Designing an antibody against RNA polymerase subunit epsilon

How can an antibody grip a surface that mixes charge with grease? The site on DNA-directed RNA polymerase subunit epsilon from Aerococcaceae includes a helix bearing several glutamates and a tyrosine, flanked by strands and loops that offer valine, proline and threonine. Carboxylates need water or polar partners, while rings and hydrocarbon surfaces favor close packing.

Target sequence: MIFKVFYQETTNEAPRREYTKTMYVEANAVSEVREYLSETTPYMIEHITEISGDFLEYEKENNPDFEVVKP

Starting antibody Fv: VH: EVQLVESGGGLVQPGGSLRLSCAASGYTSSSKLFNWVRQAPGKGLEWVGDIYLVLGYTNYNQNFKDRFTISRDKSKNTAYLQMNSLRAEDTAVYYCARPQRLGDRVYGLGYWGQGTLVTVSS VL: DIQMTQSPSSLSASVGDRVTITCRASESIGPAWLRFLNWFQQKPGKAPKLLIYSASTLQSGVPSRFSGSGSGTDFTLTISSLQPEDFATYYCHQRNMFSQAFGQGTKVEIK

Residues are numbered sequentially along each chain, not by an antibody convention. Every structure and outcome here comes from computer prediction, not from laboratory measurement.

At the start, heavy-chain CDR-H2 lies against the target's Glu32, Tyr36, Glu39 and Pro71, and CDR-H1 and CDR-H3 also meet Glu39. The light chain covers target Met23, Thr41 to Tyr43, and Val69. Each trial makes one mutation in the running best, which is initially this design.

Trial 1. Does light-chain Phe36Leu retain, exceed or fall short of the binding of the running best?

Result: It is predicted to fall short. This framework phenylalanine packs against target Thr41, whereas leucine makes no lasting contact. Light-chain Arg95 gains a hydrogen bond to the backbone of target Thr40, evidently without making up the loss. Leucine is hydrophobic too, so the ring's reach and broad face are probably what matter. Phe36 stays.

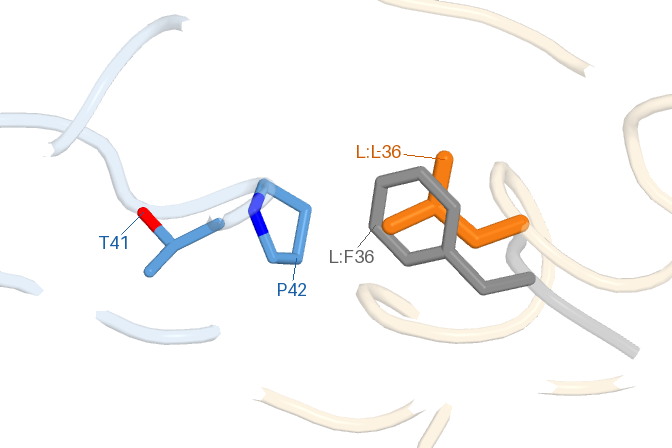
Light-chain Phe36Leu near target Thr41 and Pro42, with the old side chain in gray, the new one in orange and target residues in blue. The close-ups each come from a single predicted structure, whose polar contacts are dashed; the text follows the consensus of the predictions, so the two can differ.

Trial 2. What does light-chain Ala32Lys do to predicted binding?

Result: Decline. The CDR-L1 alanine rests on target Pro42, but lysine finds no steady partner, and the antibody shifts. Light-chain Trp33 loses target Thr41 and Pro42. Heavy-chain Tyr52 and Val106 pick up target Thr40, and heavy-chain Ser31 moves its hydrogen bond to the backbone of Glu39. A long, charged side chain seems a poor fit where a methyl group meets a proline ring, even on an acidic target. Ala32 stays.

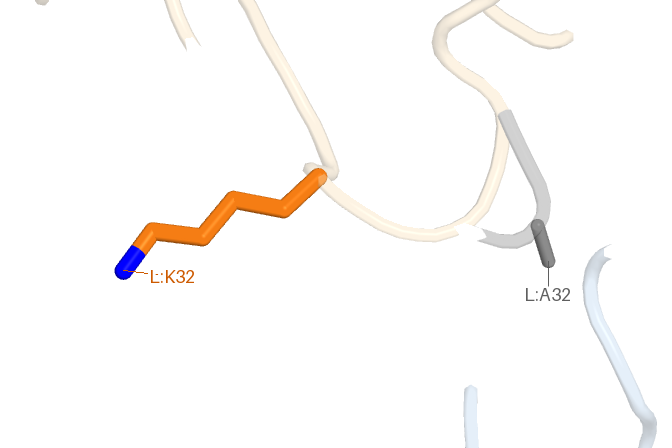
Light-chain Ala32Lys, with the old binder laid onto the new pose and no target residue close enough to draw.

Trial 3. Should heavy-chain Tyr52Phe be considered a gain-of-binding variant?

Result: Yes, it is predicted to gain binding. The CDR-H2 tyrosine packs against target Tyr36 and Glu39. Phenylalanine keeps both and adds Glu35, while nearby heavy-chain Val54 comes to rest on target Glu32. The hydroxyl had no hydrogen bond to the target, and removing it may let the ring settle against the helix in this setting. Phe52 joins the running best.

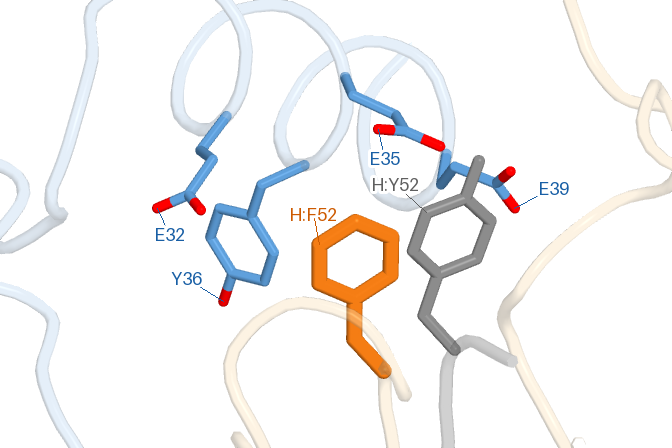
Heavy-chain Tyr52Phe beside target Glu32, Glu35, Tyr36 and Glu39.

Trial 4. Would light-chain Gly30Pro be considered an affinity-maturing change?

Result: Yes, it matures affinity in the model. Neither residue at this CDR-L1 position holds a contact with the target, so contacts do not explain the gain. Proline restricts the backbone far more than glycine does and might steady the loop leading to light-chain Ala32 and Trp33. Pro30 is carried forward.

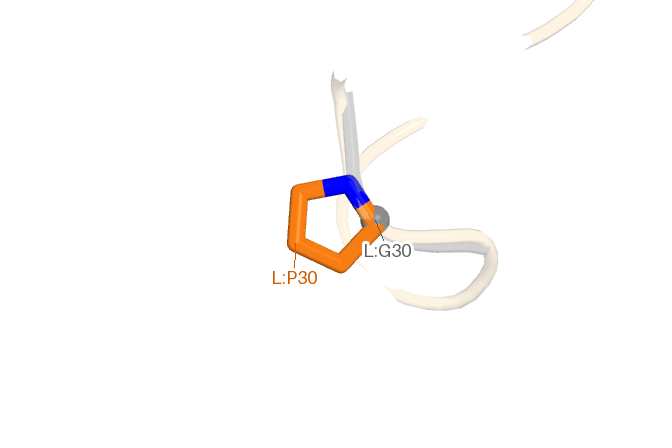
Light-chain Gly30Pro, with no target residue close enough to draw.

Trial 5. True or false: compared with the running best, heavy-chain Leu33Thr changes binding very little?

Result: False; predicted binding deteriorates sharply. This CDR-H1 leucine hydrogen-bonds to target Glu39 through its backbone. Threonine keeps that bond and adds another to the same glutamate. Elsewhere, however, heavy-chain Leu55 and light-chain Met97 both lose target Tyr36, and light-chain Arg95 loses a hydrogen bond to the backbone of Glu39. A polar group here may unsettle the surrounding packing at a cost greater than the new bond repays. Leu33 stays.

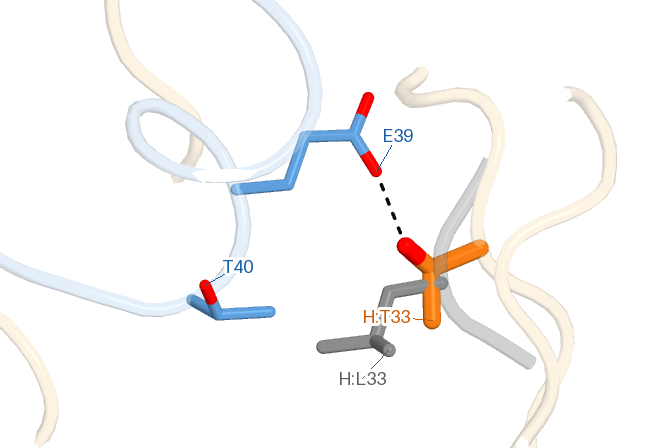
Heavy-chain Leu33Thr beside target Glu39 and Thr40.

Trial 6. Which binds the target more strongly, heavy-chain Leu55Phe or the running best?

Result: The running best is predicted to bind more strongly. In CDR-H2, Leu55 fits against target Ala27, Glu32 and Tyr36. Phenylalanine keeps the latter two but loses Ala27, and a new hydrogen bond from light-chain Trp33 to target Glu9 does not compensate. The spot appears to suit a branched aliphatic side chain better than a flat ring. Leu55 stays.

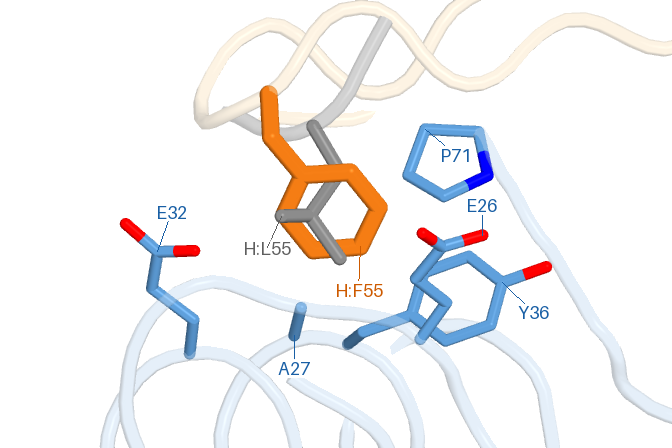
Heavy-chain Leu55Phe among target Glu26, Ala27, Glu32, Tyr36 and Pro71.

Trial 7. Does heavy-chain Leu55His retain, exceed or fall short of the binding of the running best?

Result: Its computed binding falls short. Histidine still touches target Glu32 and hydrogen-bonds to Glu35, but gives up Ala27 and Tyr36. Heavy-chain Tyr57 trades its hydrogen bond to the backbone of target Glu26 for one to Glu32, and light-chain Ala32 and Trp33 reach target Glu9. Heavy-chain Leu33 loses its backbone bond to Glu39, and Val54 leaves Glu32. Both rings tried here lose Ala27, which suggests that leucine's fit is worth more than the added polar contacts. Leu55 is kept.

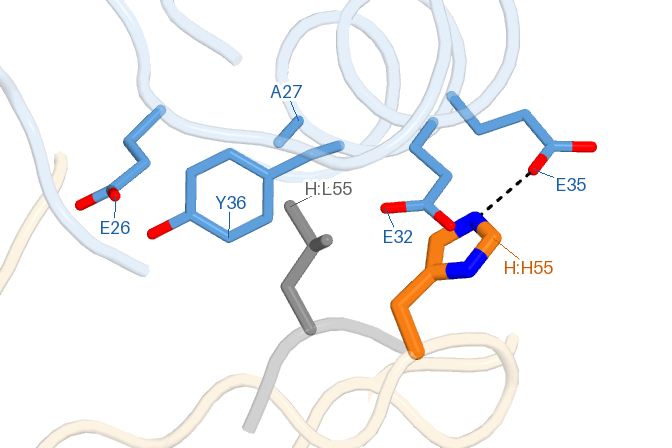
Heavy-chain Leu55His among target Ala27, Glu32, Glu35 and Tyr36.

Trial 8. What is the binding consequence of heavy-chain Tyr57Ile?

Result: Improvement, as modelled. This CDR-H2 tyrosine packs against target Tyr36, Val69, Lys70 and Pro71 and hydrogen-bonds to the backbone of Glu26. Isoleucine gives up the bond but keeps all that packing, and light-chain Phe98 regains its starting contact with target Val69. A compact hydrophobic side chain may leave both chains room to close on the target's C-terminal tail. Ile57 joins the running best.

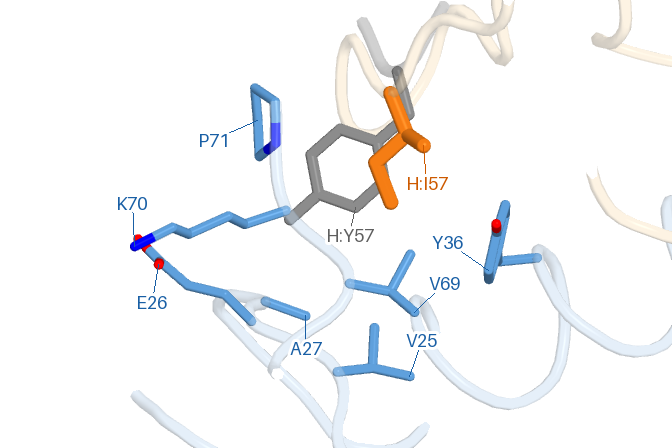
Heavy-chain Tyr57Ile among target Glu26, Tyr36, Val69, Lys70 and Pro71.

Trial 9. Should heavy-chain Phe52Leu be considered a gain-of-binding variant?

Result: No, it is expected to lose binding. Leucine keeps target Tyr36 and Glu39 but no longer reaches Glu35. Heavy-chain Val54 and Leu55 now touch Glu35, and light-chain Ala32 touches Glu9. Meanwhile Val54 leaves Glu32, and heavy-chain Leu33 loses both its bond to Glu39 and its packing on target Thr40. An aromatic ring may support this part of the interface better than a smaller aliphatic group. Phe52 stays.

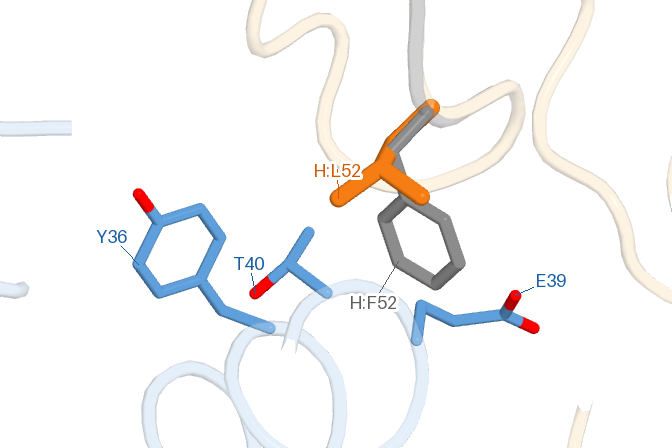
Heavy-chain Phe52Leu beside target Tyr36, Glu39 and Thr40, with the old binder laid onto the new pose.

Trial 10. Would heavy-chain Arg101His be considered an affinity-maturing change?

Result: No, predicted affinity stays about flat. The CDR-H3 arginine packs against target Glu39 and forms a salt bridge with it, while histidine offers a hydrogen bond instead. Light-chain Arg95 gains a bond to the backbone of target Thr40, and heavy-chain Leu33 loses its bond to Glu39. The salt bridge appears replaceable, but with no clear gain, Arg101 stays.

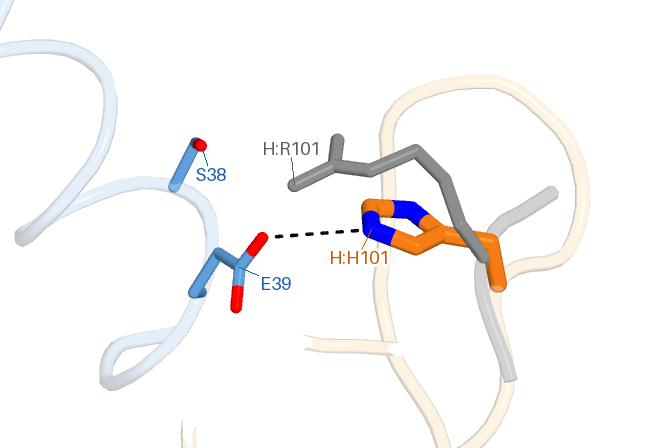
Heavy-chain Arg101His beside target Ser38 and Glu39.

Trial 11. True or false: compared with the running best, heavy-chain Gly56Ile changes binding very little?

Result: False; binding deteriorates in the prediction. Glycine and isoleucine each only graze target Pro71, but the neighboring heavy-chain Ile57 loses its packing on Lys70 and Pro71. Glycine permits backbone angles that are difficult for a beta-branched residue, so it may give CDR-H2 the shape that positions Ile57. Gly56 stays.

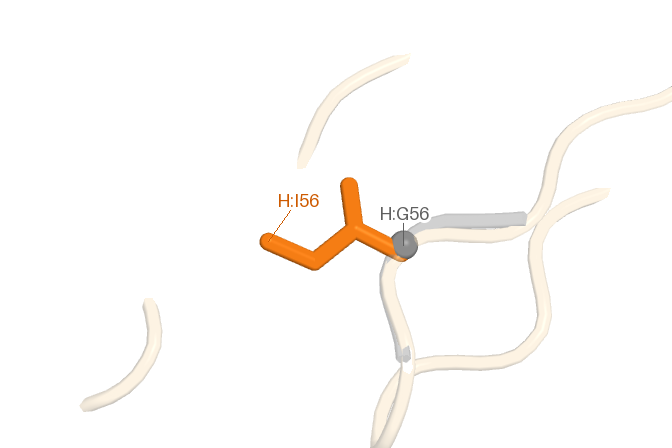
Heavy-chain Gly56Ile, with no target residue close enough to draw.

Trial 12. Which binds the target more strongly, heavy-chain Arg101Gly or the running best?

Result: Neither; they look equivalent in the model. Glycine gives up both the packing and the salt bridge with target Glu39, and heavy-chain Leu33 again loses its bond there. Light-chain Arg35 and Phe36 leave target Pro42 for the Ser38 backbone and Thr40, respectively, and light-chain Arg95 bonds to the Thr40 backbone. These new contacts may offset the losses, or the salt bridge may contribute little. Arg101 is kept.

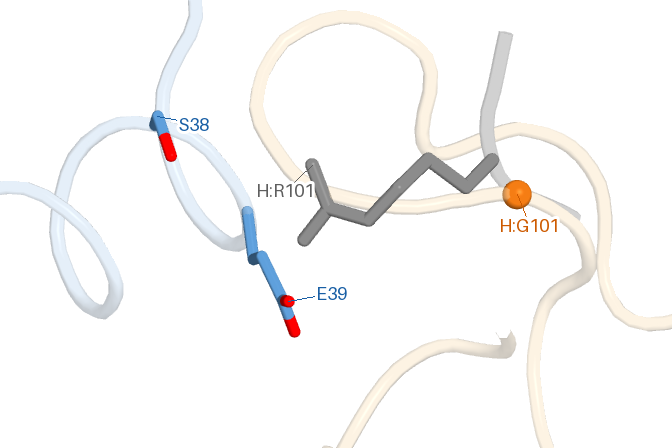
Heavy-chain Arg101Gly beside target Ser38 and Glu39.

Trial 13. Does heavy-chain Val54Arg retain, exceed or fall short of the binding of the running best?

Result: It is predicted to retain it. Arginine preserves this CDR-H2 valine's packing on target Glu32 and adds a salt bridge to Glu35. The cost of stripping water from both charges and restraining a flexible side chain may cancel the attraction. Val54 stays.

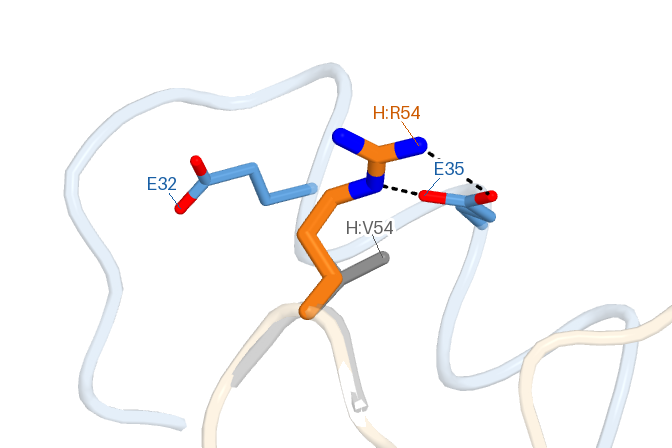
Heavy-chain Val54Arg beside target Glu32 and Glu35.

Trial 14. What is the binding consequence of heavy-chain Phe52Tyr?

Result: Negligible, by prediction. Tyrosine packs on target Tyr36 and Glu39 but not Glu35, and heavy-chain Leu33 loses its backbone bond to Glu39. This reverses trial 3 without a matching decline, now that light-chain Pro30 and heavy-chain Ile57 are present. Phenylalanine's advantage may therefore depend on its surroundings, and the firmer inference is that an aromatic ring suits the position. Phe52 stays.

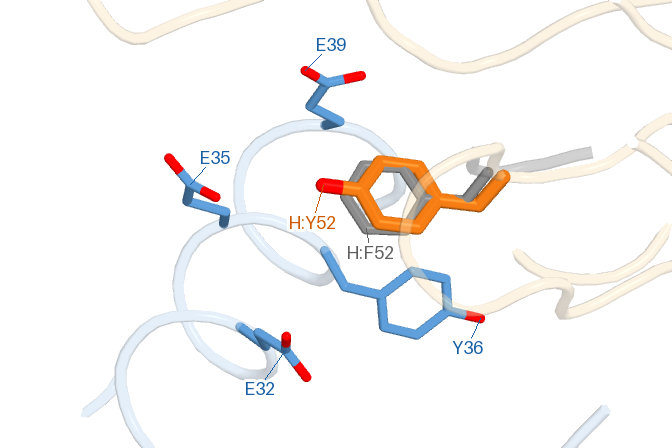
Heavy-chain Phe52Tyr beside target Glu32, Glu35, Tyr36 and Glu39.

Trial 15. Should heavy-chain Leu33Val be considered a gain-of-binding variant?

Result: No, the computed effect is about neutral. Leucine bonds to target Glu39 through its backbone and packs on Thr40, whereas valine only brushes both. Light-chain Met97 gains contact with target Tyr43. Valine resembles threonine in size and branching, so the large loss in trial 5 more likely reflects polarity than size, although heavy-chain Ile57 has arrived in between. Leu33 stays.

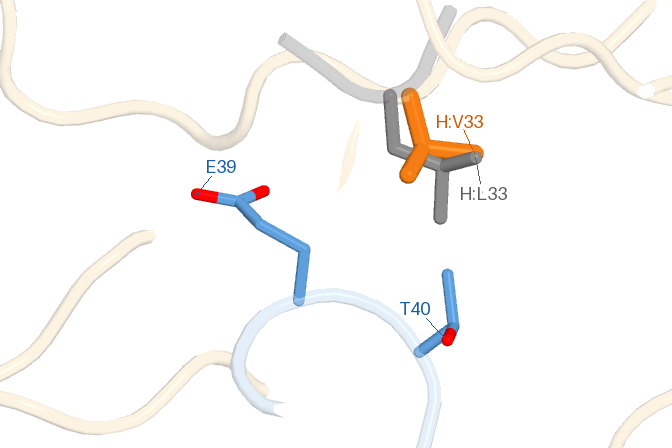
Heavy-chain Leu33Val beside target Glu39 and Thr40.

The best design overall carries heavy-chain Tyr52Phe and Tyr57Ile and light-chain Gly30Pro. It is predicted to bind far better than the starting antibody, with a confidently modelled interface.

Final design: VH: EVQLVESGGGLVQPGGSLRLSCAASGYTSSSKLFNWVRQAPGKGLEWVGDIFLVLGITNYNQNFKDRFTISRDKSKNTAYLQMNSLRAEDTAVYYCARPQRLGDRVYGLGYWGQGTLVTVSS VL: DIQMTQSPSSLSASVGDRVTITCRASESIPPAWLRFLNWFQQKPGKAPKLLIYSASTLQSGVPSRFSGSGSGTDFTLTISSLQPEDFATYYCHQRNMFSQAFGQGTKVEIK

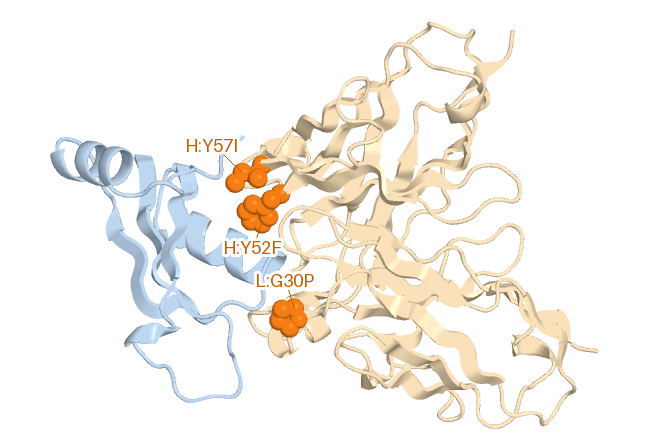
The whole final complex, with the target in pale blue, the binder in pale orange and side chains that differ from the start as orange spheres.

What does this target want from a binder? The predictions favor well-fitted hydrophobic packing around its Tyr36 and C-terminal tail. On the heavy chain, that means an aromatic ring at 52, leucine at 55 and isoleucine at 57, with glycine between the last two. Beside target Glu39 and Thr40, they favor a nonpolar residue such as leucine or valine at heavy-chain 33. On the light chain, they favor small Ala32 and aromatic Phe36 against target Thr41 and Pro42, with proline at 30 just outside the interface. Light-chain Trp33, Met97 and Phe98 also pack against the target but were not varied.

The predictions disfavor threonine at heavy-chain 33, leucine at 52, rings at 55 and isoleucine at 56, along with lysine at light-chain 32 and leucine at 36. Heavy-chain 54 and 101 tolerate change: adding a salt bridge at one or removing it at the other barely moves predicted binding. Despite the glutamates on this surface, the predictions favor preserving the packing over adding polar contacts at its expense.